Substitutions in a nanobody directed at a Tat pathway signal sequence domain protein

The target is a Tat pathway signal sequence domain protein, or possibly one domain of it: MRRAAAFLALFTATSPAFAQDAGPLTVELNAAVEGSDGCTLSFLITNGGEADIGKAVFETVLFDTEGQVERLTLFDFGELPAGRPRVRQFTLSDTTCSGLSRLLVNGVTTCEAPIEGACTEGLRLTSRTDIEIIG

The binder, numbered sequentially rather than by an antibody scheme, starts as: QVQLVESGGGLVQAGGSLRLSCAASGFTIMGSGVRWYRQAPGKEREWVAAISGSGGFTYYADSVKGRFTISRDNAKNTVYLQMNSLKPEDTAVYYCNVDRQVSRNSIGNYWGQGTQVTVSA

Backbone model:
């Protein structure tokens, strides 16, 4: 056979480090439960990237049912291992769940990861509650 | 301990200006969103303005838009409310407020003690 052909290319798909996926990070507001201490928000966060996130802190604005700013708060989601979903819960004191209409993600204040954009690139926001999540 | 202290209130004639300060001690205000509220006698407390932790986003109640400006100085651990074109209706005790994570699962809401603003006709 004159041609050596084709088998050489198996590792040819090696990409530079720059080709690693940074996201998407999916943040789902999974539940909002009224309690005596306030409104407890439960988030299901899935790091769809290839690198672990050591700490992710998001700045958020919570609006009341009249569209006014109710809270401006930081959610520290902590460690978010690649490919593994995490549940993070936060109780907001002096706030009822029924008094909230929307949660706006203003941005990321901390993203400890080996890849730039790990917390922001392709960020997906969803809600299973009556509280809308937007960003 | 953790404190917010409002200052800069006082008596001013209608059309005048005041600058309120909200100074934090016992924690850094850097990165935290801050809100201003006011409460007139016999009225419910109402939201006035808010500034994001980065300072890139500001929010105002319709009643104060164009007259009030919120700003922050992280080096002084302080947020300001510049109030221009004051009206008698702006007479109230003004409070600042901040959210702060106090444990893994708990976000506390901290208020100052307030500063009185009185606008005479």
């Amino acid at each position: 056979m004159r041609r050596a052909a084709a088998f050489l290319a198996l590792f040819t798909a090696t990409s530079p480090a720059f080709a690693q996926d940074a996201g998407p990070l999916t943040v789902e507001l999974n539940a909002a439960v009224e309690g005596s201490d306030g409104c407890t928000l439960s988030f299901l966060i899935t790091n769809g990237g290839e690198a672990d996130i050591g700490k992710a802190v998001f700045e958020t604005v919570l609006f009341d049912t009249e569209g006014q700013v109710e809270r401006l708060t930081l959610f520290d989601f902590g460690e978010l291992p690649a490919g593994r979903p995490r549940v993070r819960q936060f109780t907001l004191s002096d706030t009822t769940c029924s008094g909230l209409s929307r949660l706006l993600v203003n941005g990321v204040t901390t993203c400890e990861a080996p890849i730039e954009g790990a917390c922001t690139e392709g960020l997906r926001l969803t809600s299973r509650t009556d509280i809308e999540i937007i960003g | 301990q953790v404190q917010l202290v409002e200052s800069g209130g006082g008596l001013v004639q209608a059309g005048g200006s005041l600058r309120l300060s909200c100074a934090a001690s016992g924690f850094t205000i850097m990165g935290s969103g801050v809100r201003w509220y006011r409460q007139a006698p016999g009225k419910e407390r109402e939201w006035v303005a808010a500034i994001s932790g980065s300072g890139g986003f500001t929010y105002y109640a319709d009643s104060v838009k164009g007259r009030f400006t919120i700003s922050r100085d992280n080096a002084k651990n302080t947020v300001y409310l510049q109030m221009n074109s004051l009206k008698p209706e702006d007479t109230a005790v003004y409070y600042c407020n901040v959210d702060r994570q106090v444990s893994r699962n708990s976000i506390g809401n901290y208020w100052g003690q307030g500063t009185q603003v009185t606008v005479s006709a």

All structures and effects described here are computed rather than measured, with each outcome judged from the predicted interface.

The first design carries p.Gly53Leu in CDR2, where the binder's glycine makes a backbone hydrogen bond to target Glu59. Predicted stability is essentially unchanged, so the starting sequence remains the template, the best design so far and the basis for the next. Leucine keeps the bond and rests against target Glu59, Leu74 and Thr109, while binder Asp99 loses its hydrogen bond to target Thr73. The gain and loss may offset each other.

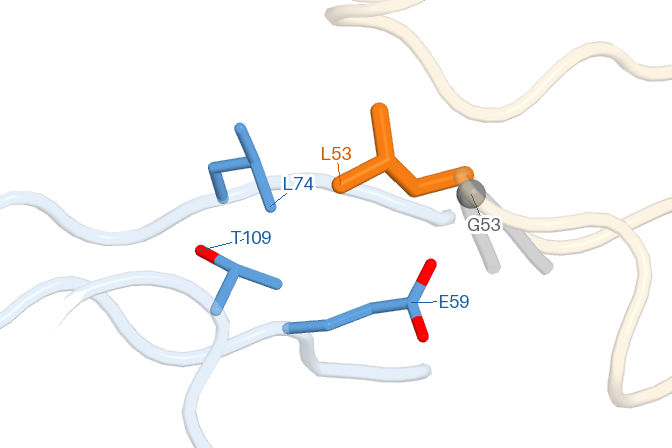
The p.Gly53Leu site, with the old residue in gray, the new side chain in orange, and target Glu59, Leu74 and Thr109 in blue. In every panel, a dashed line is a polar contact in that particular model; the discussion ignores those that don't recur across predictions.

The next design, p.Gly53Pro, replaces the same glycine bonded to target Glu59. It is predicted to stabilize the complex greatly and becomes the template. Proline gives up the backbone bond but fits against target Glu59, Leu72, Thr73 and Leu74. Binder Ser52 and Ser54 now hydrogen-bond to Glu59, and binder Tyr59 reaches target Leu72, although Asp99 again loses its bond. Since leucine added contacts without benefit, the ring probably helps by shaping the loop so that the flanking serines meet the carboxylate.

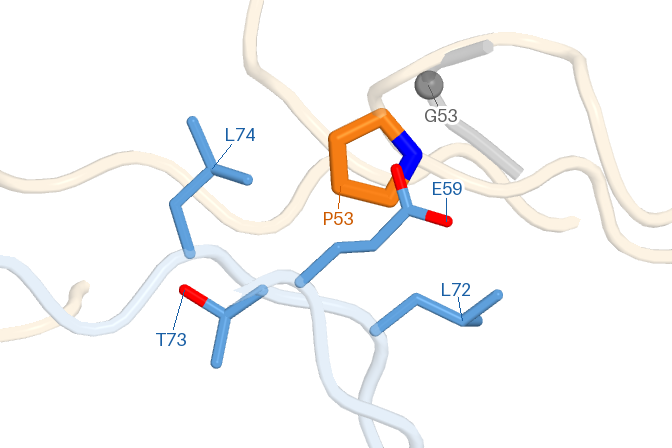
The p.Gly53Pro substitution beside target Glu59, Leu72, Thr73 and Leu74.

In p.Arg35Asn + p.Pro53Arg, that proline is replaced along with CDR1 Arg35, which contacts target Val69, Glu70 and Leu72 and hydrogen-bonds to the Glu70 backbone. The pair is predicted to destabilize the complex severely and is dropped. No reliable binding arrangement emerges, so the new contacts are unknown. Losing the ring, losing the long side chain at position 35, or both could be responsible.

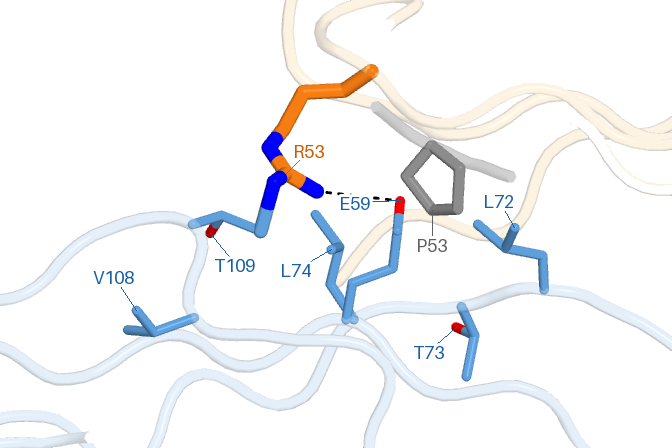
The p.Pro53Arg substitution with target Glu59, Leu72, Thr73, Leu74, Val108 and Thr109.

The substitution p.Tyr59Gln removes a CDR2 aromatic ring that lies against target Val61, Val69 and Leu72. A large stabilization is predicted, and Gln59 joins Pro53 in the template. Glutamine stays against Val69 and hydrogen-bonds to its backbone. Meanwhile binder Phe57 leaves target Asn106 for Val61, Phe63 and Val69, and binder Trp47 loses contact with Val69. The slimmer amide appears to satisfy the target backbone while making room for phenylalanine on a hydrophobic patch.

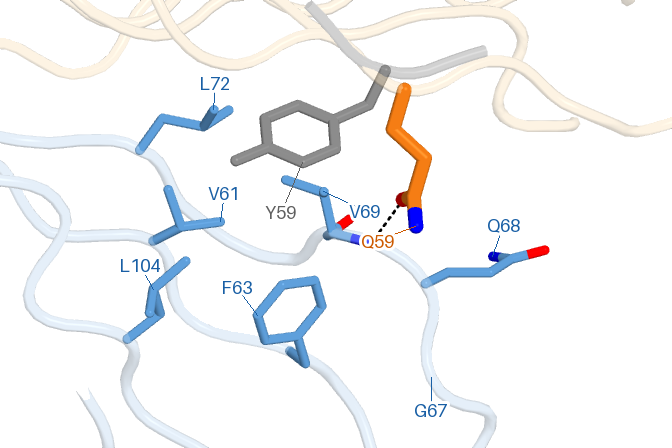
The p.Tyr59Gln substitution with target Val61, Phe63, Gly67, Gln68, Val69, Leu72 and Leu104.

In CDR3, p.Gly108Glu + p.Asn109Gln changes adjacent residues. The backbone of Gly108 hydrogen-bonds to target Arg71, while Asn109 touches that arginine and makes a backbone bond to target Ser93. This design is predicted to stabilize the complex, and both substitutions are carried forward. Glu108 lies against Ser93 and lacks the glycine's bond, and Gln109 retains the asparagine's contacts. Binder Gln101 and Arg104 also come to rest on target Leu74 and Asp76, respectively. The loop may be settling more closely as a whole, but neither substitution can be credited alone.

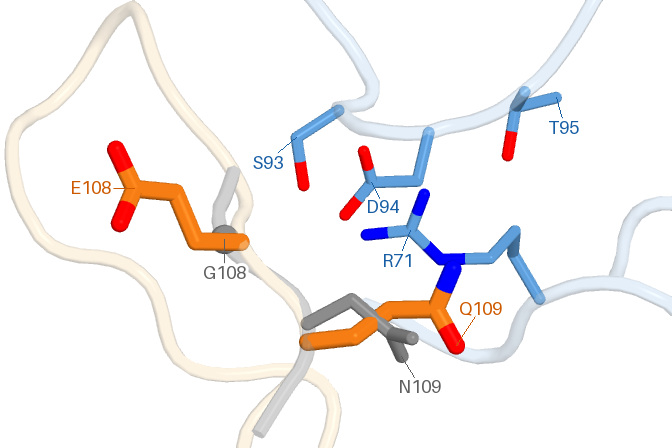
The p.Gly108Glu + p.Asn109Gln pair with target Arg71, Ser93, Asp94 and Thr95.

Also in CDR3, p.Asn105Ser shortens a residue that hydrogen-bonds to the backbone of target Gln89 and pairs, backbone to backbone, with target Thr91. The complex is predicted to be about as stable as before, and the template stands. Serine loses the Gln89 bond but keeps the pairing, which suggests that the side-chain bond contributes little.

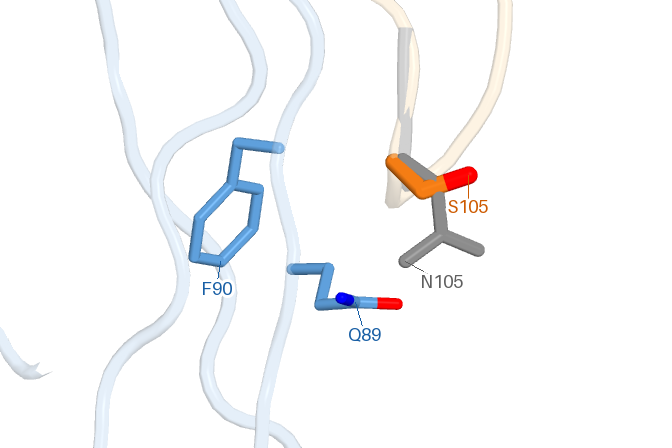
The p.Asn105Ser substitution near target Gln89 and Phe90.

With p.Asn105His, a ring replaces the same asparagine bonded to target Gln89 and Thr91. The predicted effect is again neutral, so Asn105 stays. Histidine likewise keeps only the Thr91 pairing. Smaller and larger side chains are probably tolerated alike because this position works through its main chain.

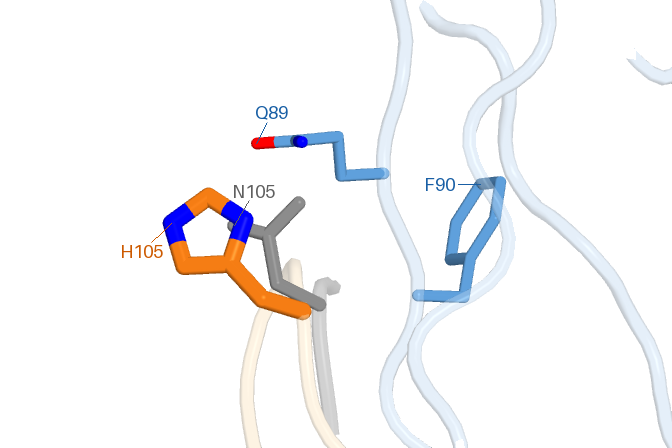
The p.Asn105His substitution near target Gln89 and Phe90.

The design p.Gln101Val alters a CDR3 glutamine that hydrogen-bonds to target Thr73 and the Leu74 backbone and also leans on Leu74. Predicted stability hardly moves, and the template is retained. Valine only grazes those residues, so the contacts do not explain the tolerance. Such hydrogen bonds may gain little over those that water would supply.

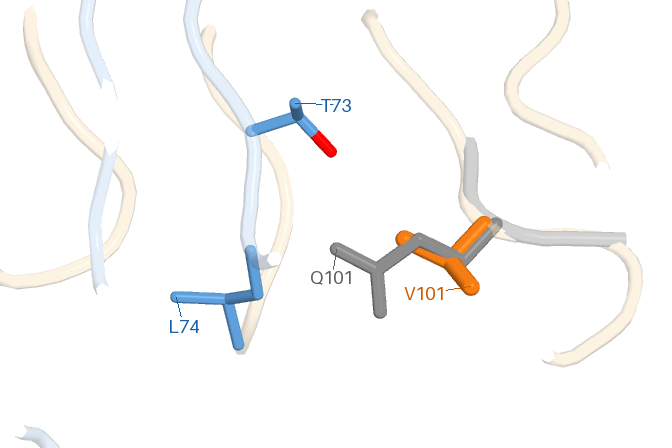
The p.Gln101Val substitution beside target Thr73 and Leu74.

Back in CDR2, p.Ser54Thr adds a methyl group to a serine that bonds to target Glu59 through both backbone and side chain. It is predicted neither to stabilize nor to destabilize the complex appreciably and is not adopted. Threonine preserves the bonds and adds some packing against Glu59. The hydroxyl common to both residues seems to matter more than the extra carbon.

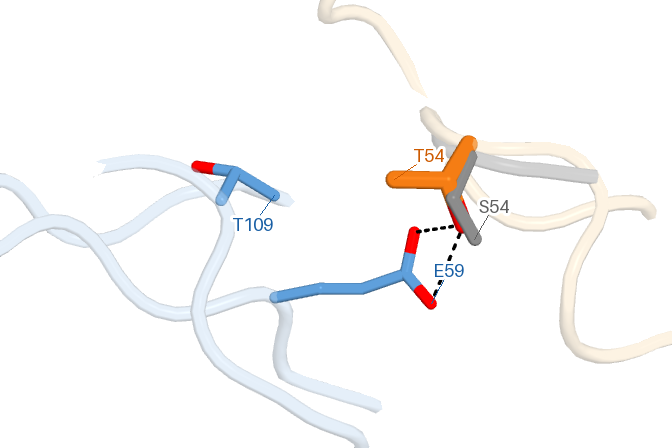
The p.Ser54Thr substitution with target Glu59 and Thr109.

At the start of CDR2, p.Ala50Pro replaces a methyl group nestled against target Val69 and Leu72. The prediction is for similar stability, leaving Ala50 in the template. Proline touches the same residues, and binder Trp47 gains a hydrogen bond to the Val69 backbone without evident benefit. The compact ring apparently serves much as alanine does.

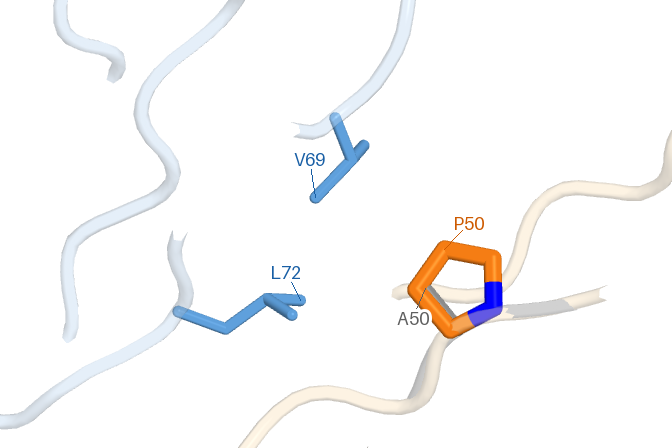
The p.Ala50Pro substitution beside target Val69 and Leu72.

The design p.Arg35Tyr changes the CDR1 arginine alone. In the template it contacts target Glu70 and Leu72 and bonds to the Glu70 backbone, while sitting near the positive charge of target Arg71. The substitution is predicted to destabilize the complex strongly and is discarded. Tyrosine lies against Arg71 and Leu72 and bonds to the Leu72 backbone instead. Binder Ala50 and Asp99 lose their packing against Leu72, and binder Phe57 parts from target Leu104. The rigid ring probably disturbs its neighbors and, with the lost Glu70 bond, costs more than relief from charge repulsion returns.

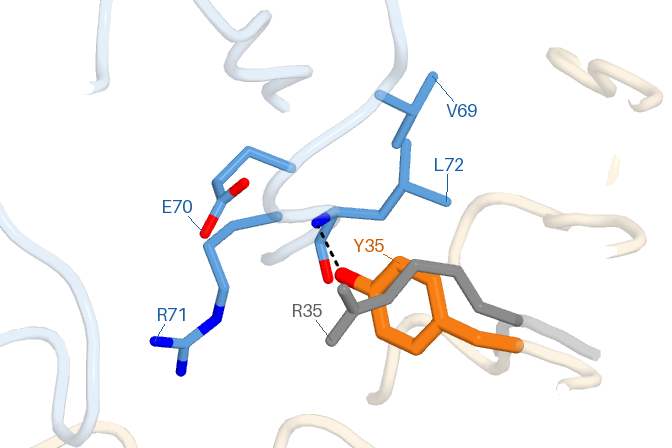
The p.Arg35Tyr substitution with target Val69, Glu70, Arg71 and Leu72.

Elsewhere in CDR1, p.Gly31Asn adds a side chain where glycine just brushes target Leu74. No appreciable change in stability is predicted, and the glycine is kept. Asparagine packs against Leu74, but binder Gln101 ceases to, so one contact may simply replace another.

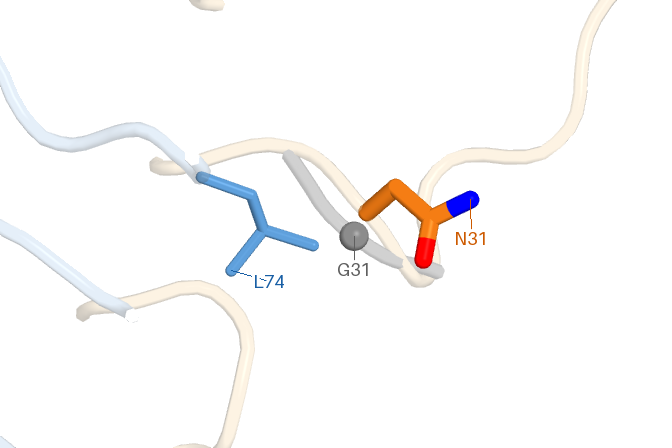
The p.Gly31Asn substitution beside target Leu74.

The design p.Phe57Ile + p.Ile107Asp involves both CDR2 and CDR3. Phe57 covers target Val61, Phe63, Val69, Leu72 and Leu104. Ile107 sits among target Thr73, Phe75, Phe90 and Leu92, with its backbone bonded to target Arg71, Thr91 and Ser93. A large destabilization is predicted, and the template stays as it is. The binder can no longer be placed with confidence. Burying a carboxylate among nonpolar residues is likely to be costly, and isoleucine may cover the other patch less well than phenylalanine, but these effects cannot be separated.

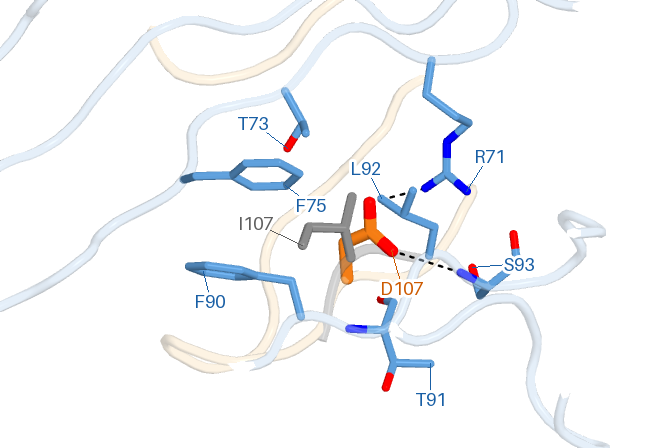
The p.Ile107Asp substitution with target Arg71, Thr73, Phe75, Phe90, Thr91, Leu92 and Ser93.

In p.Ser32Leu + p.Gly33Ile, two small CDR1 residues become larger and hydrophobic. Ser32 makes glancing contact with target Leu72, and Gly33 forms a backbone-to-backbone hydrogen bond with it. Together the substitutions are predicted to destabilize the complex greatly, and neither is kept. The modelled arrangement is too uncertain to show new contacts. Added bulk at either position may prevent the close approach that backbone pairing requires.

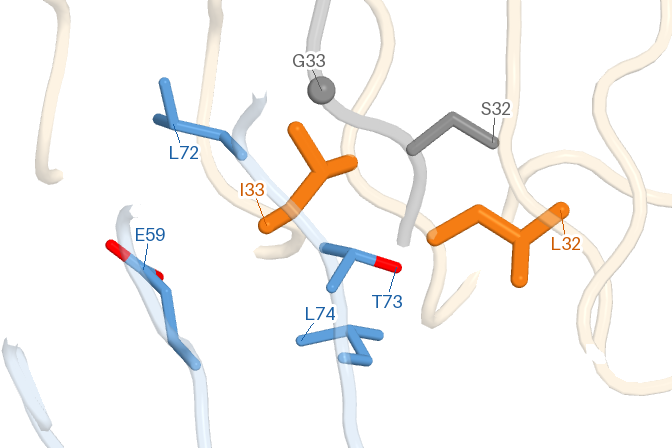
The p.Ser32Leu + p.Gly33Ile pair with target Glu59, Leu72, Thr73 and Leu74.

The substitution p.Ala50Phe places an aromatic ring where the binder's alanine meets target Val69 and Leu72. It is predicted to destabilize the complex sharply, so alanine remains. There is no dependable model of the new contacts, but the tolerance of alanine and proline suggests a space too small for phenylalanine, however suitable its hydrophobicity.

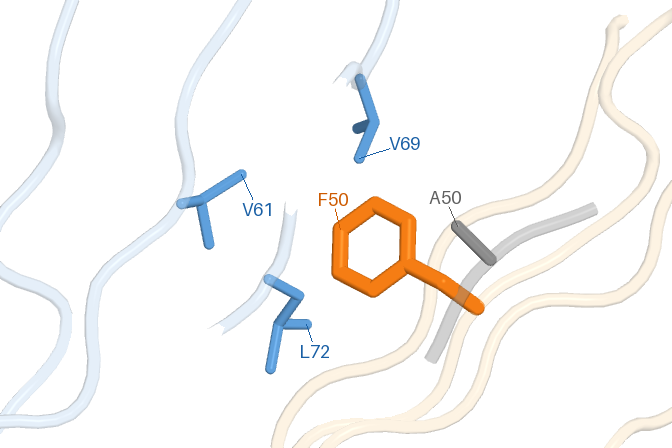
The p.Ala50Phe substitution with target Val61, Val69 and Leu72.

The best design overall is therefore p.Gly53Pro + p.Tyr59Gln + p.Gly108Glu + p.Asn109Gln. Its interface is modelled with confidence, and its complex is predicted to be far more stable than the starting one.

Its sequence is: QVQLVESGGGLVQAGGSLRLSCAASGFTIMGSGVRWYRQAPGKEREWVAAISPSGGFTQYADSVKGRFTISRDNAKNTVYLQMNSLKPEDTAVYYCNVDRQVSRNSIEQYWGQGTQVTVSA

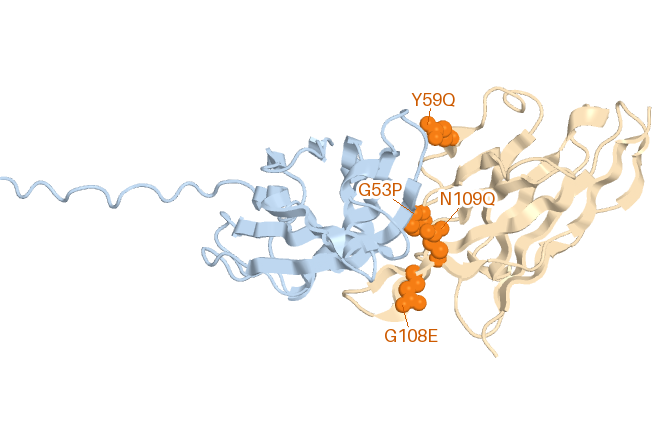
The final complex, with the target in pale blue, the binder in pale orange, and the side chains that differ from the start as orange spheres.

The predictions favor a binder that hydrogen-bonds to the target's exposed backbone and covers the hydrophobic patches alongside it. In CDR2, they favor proline at 53, flanked by hydroxyl side chains that engage target Glu59, and glutamine at 59, which bonds to the backbone of target Gly67 and Val69 and appears to let binder Phe57 cover the patch around target Val61 and Phe63. In CDR1, Gly33 and Arg35 hold the backbone of target Leu72 and Glu70, respectively. In CDR3, the favored design pairs its main chain with target Thr91 and Ser93, sets the nonpolar Ile107 among target Phe75, Phe90 and Leu92, forms a salt bridge from Asp99 to target Arg71, and carries Glu108 and Gln109 together.

Binder positions 31, 54, 101 and 105 accept the substitutions tried with no clear predicted gain. The predictions argue against a bulky residue at 50 and against tyrosine at 35. On the less direct evidence of paired substitutions, they also discourage enlarging 32 and 33, replacing Arg35 and Pro53 together, and introducing a charge at 107 while removing the aromatic ring at 57.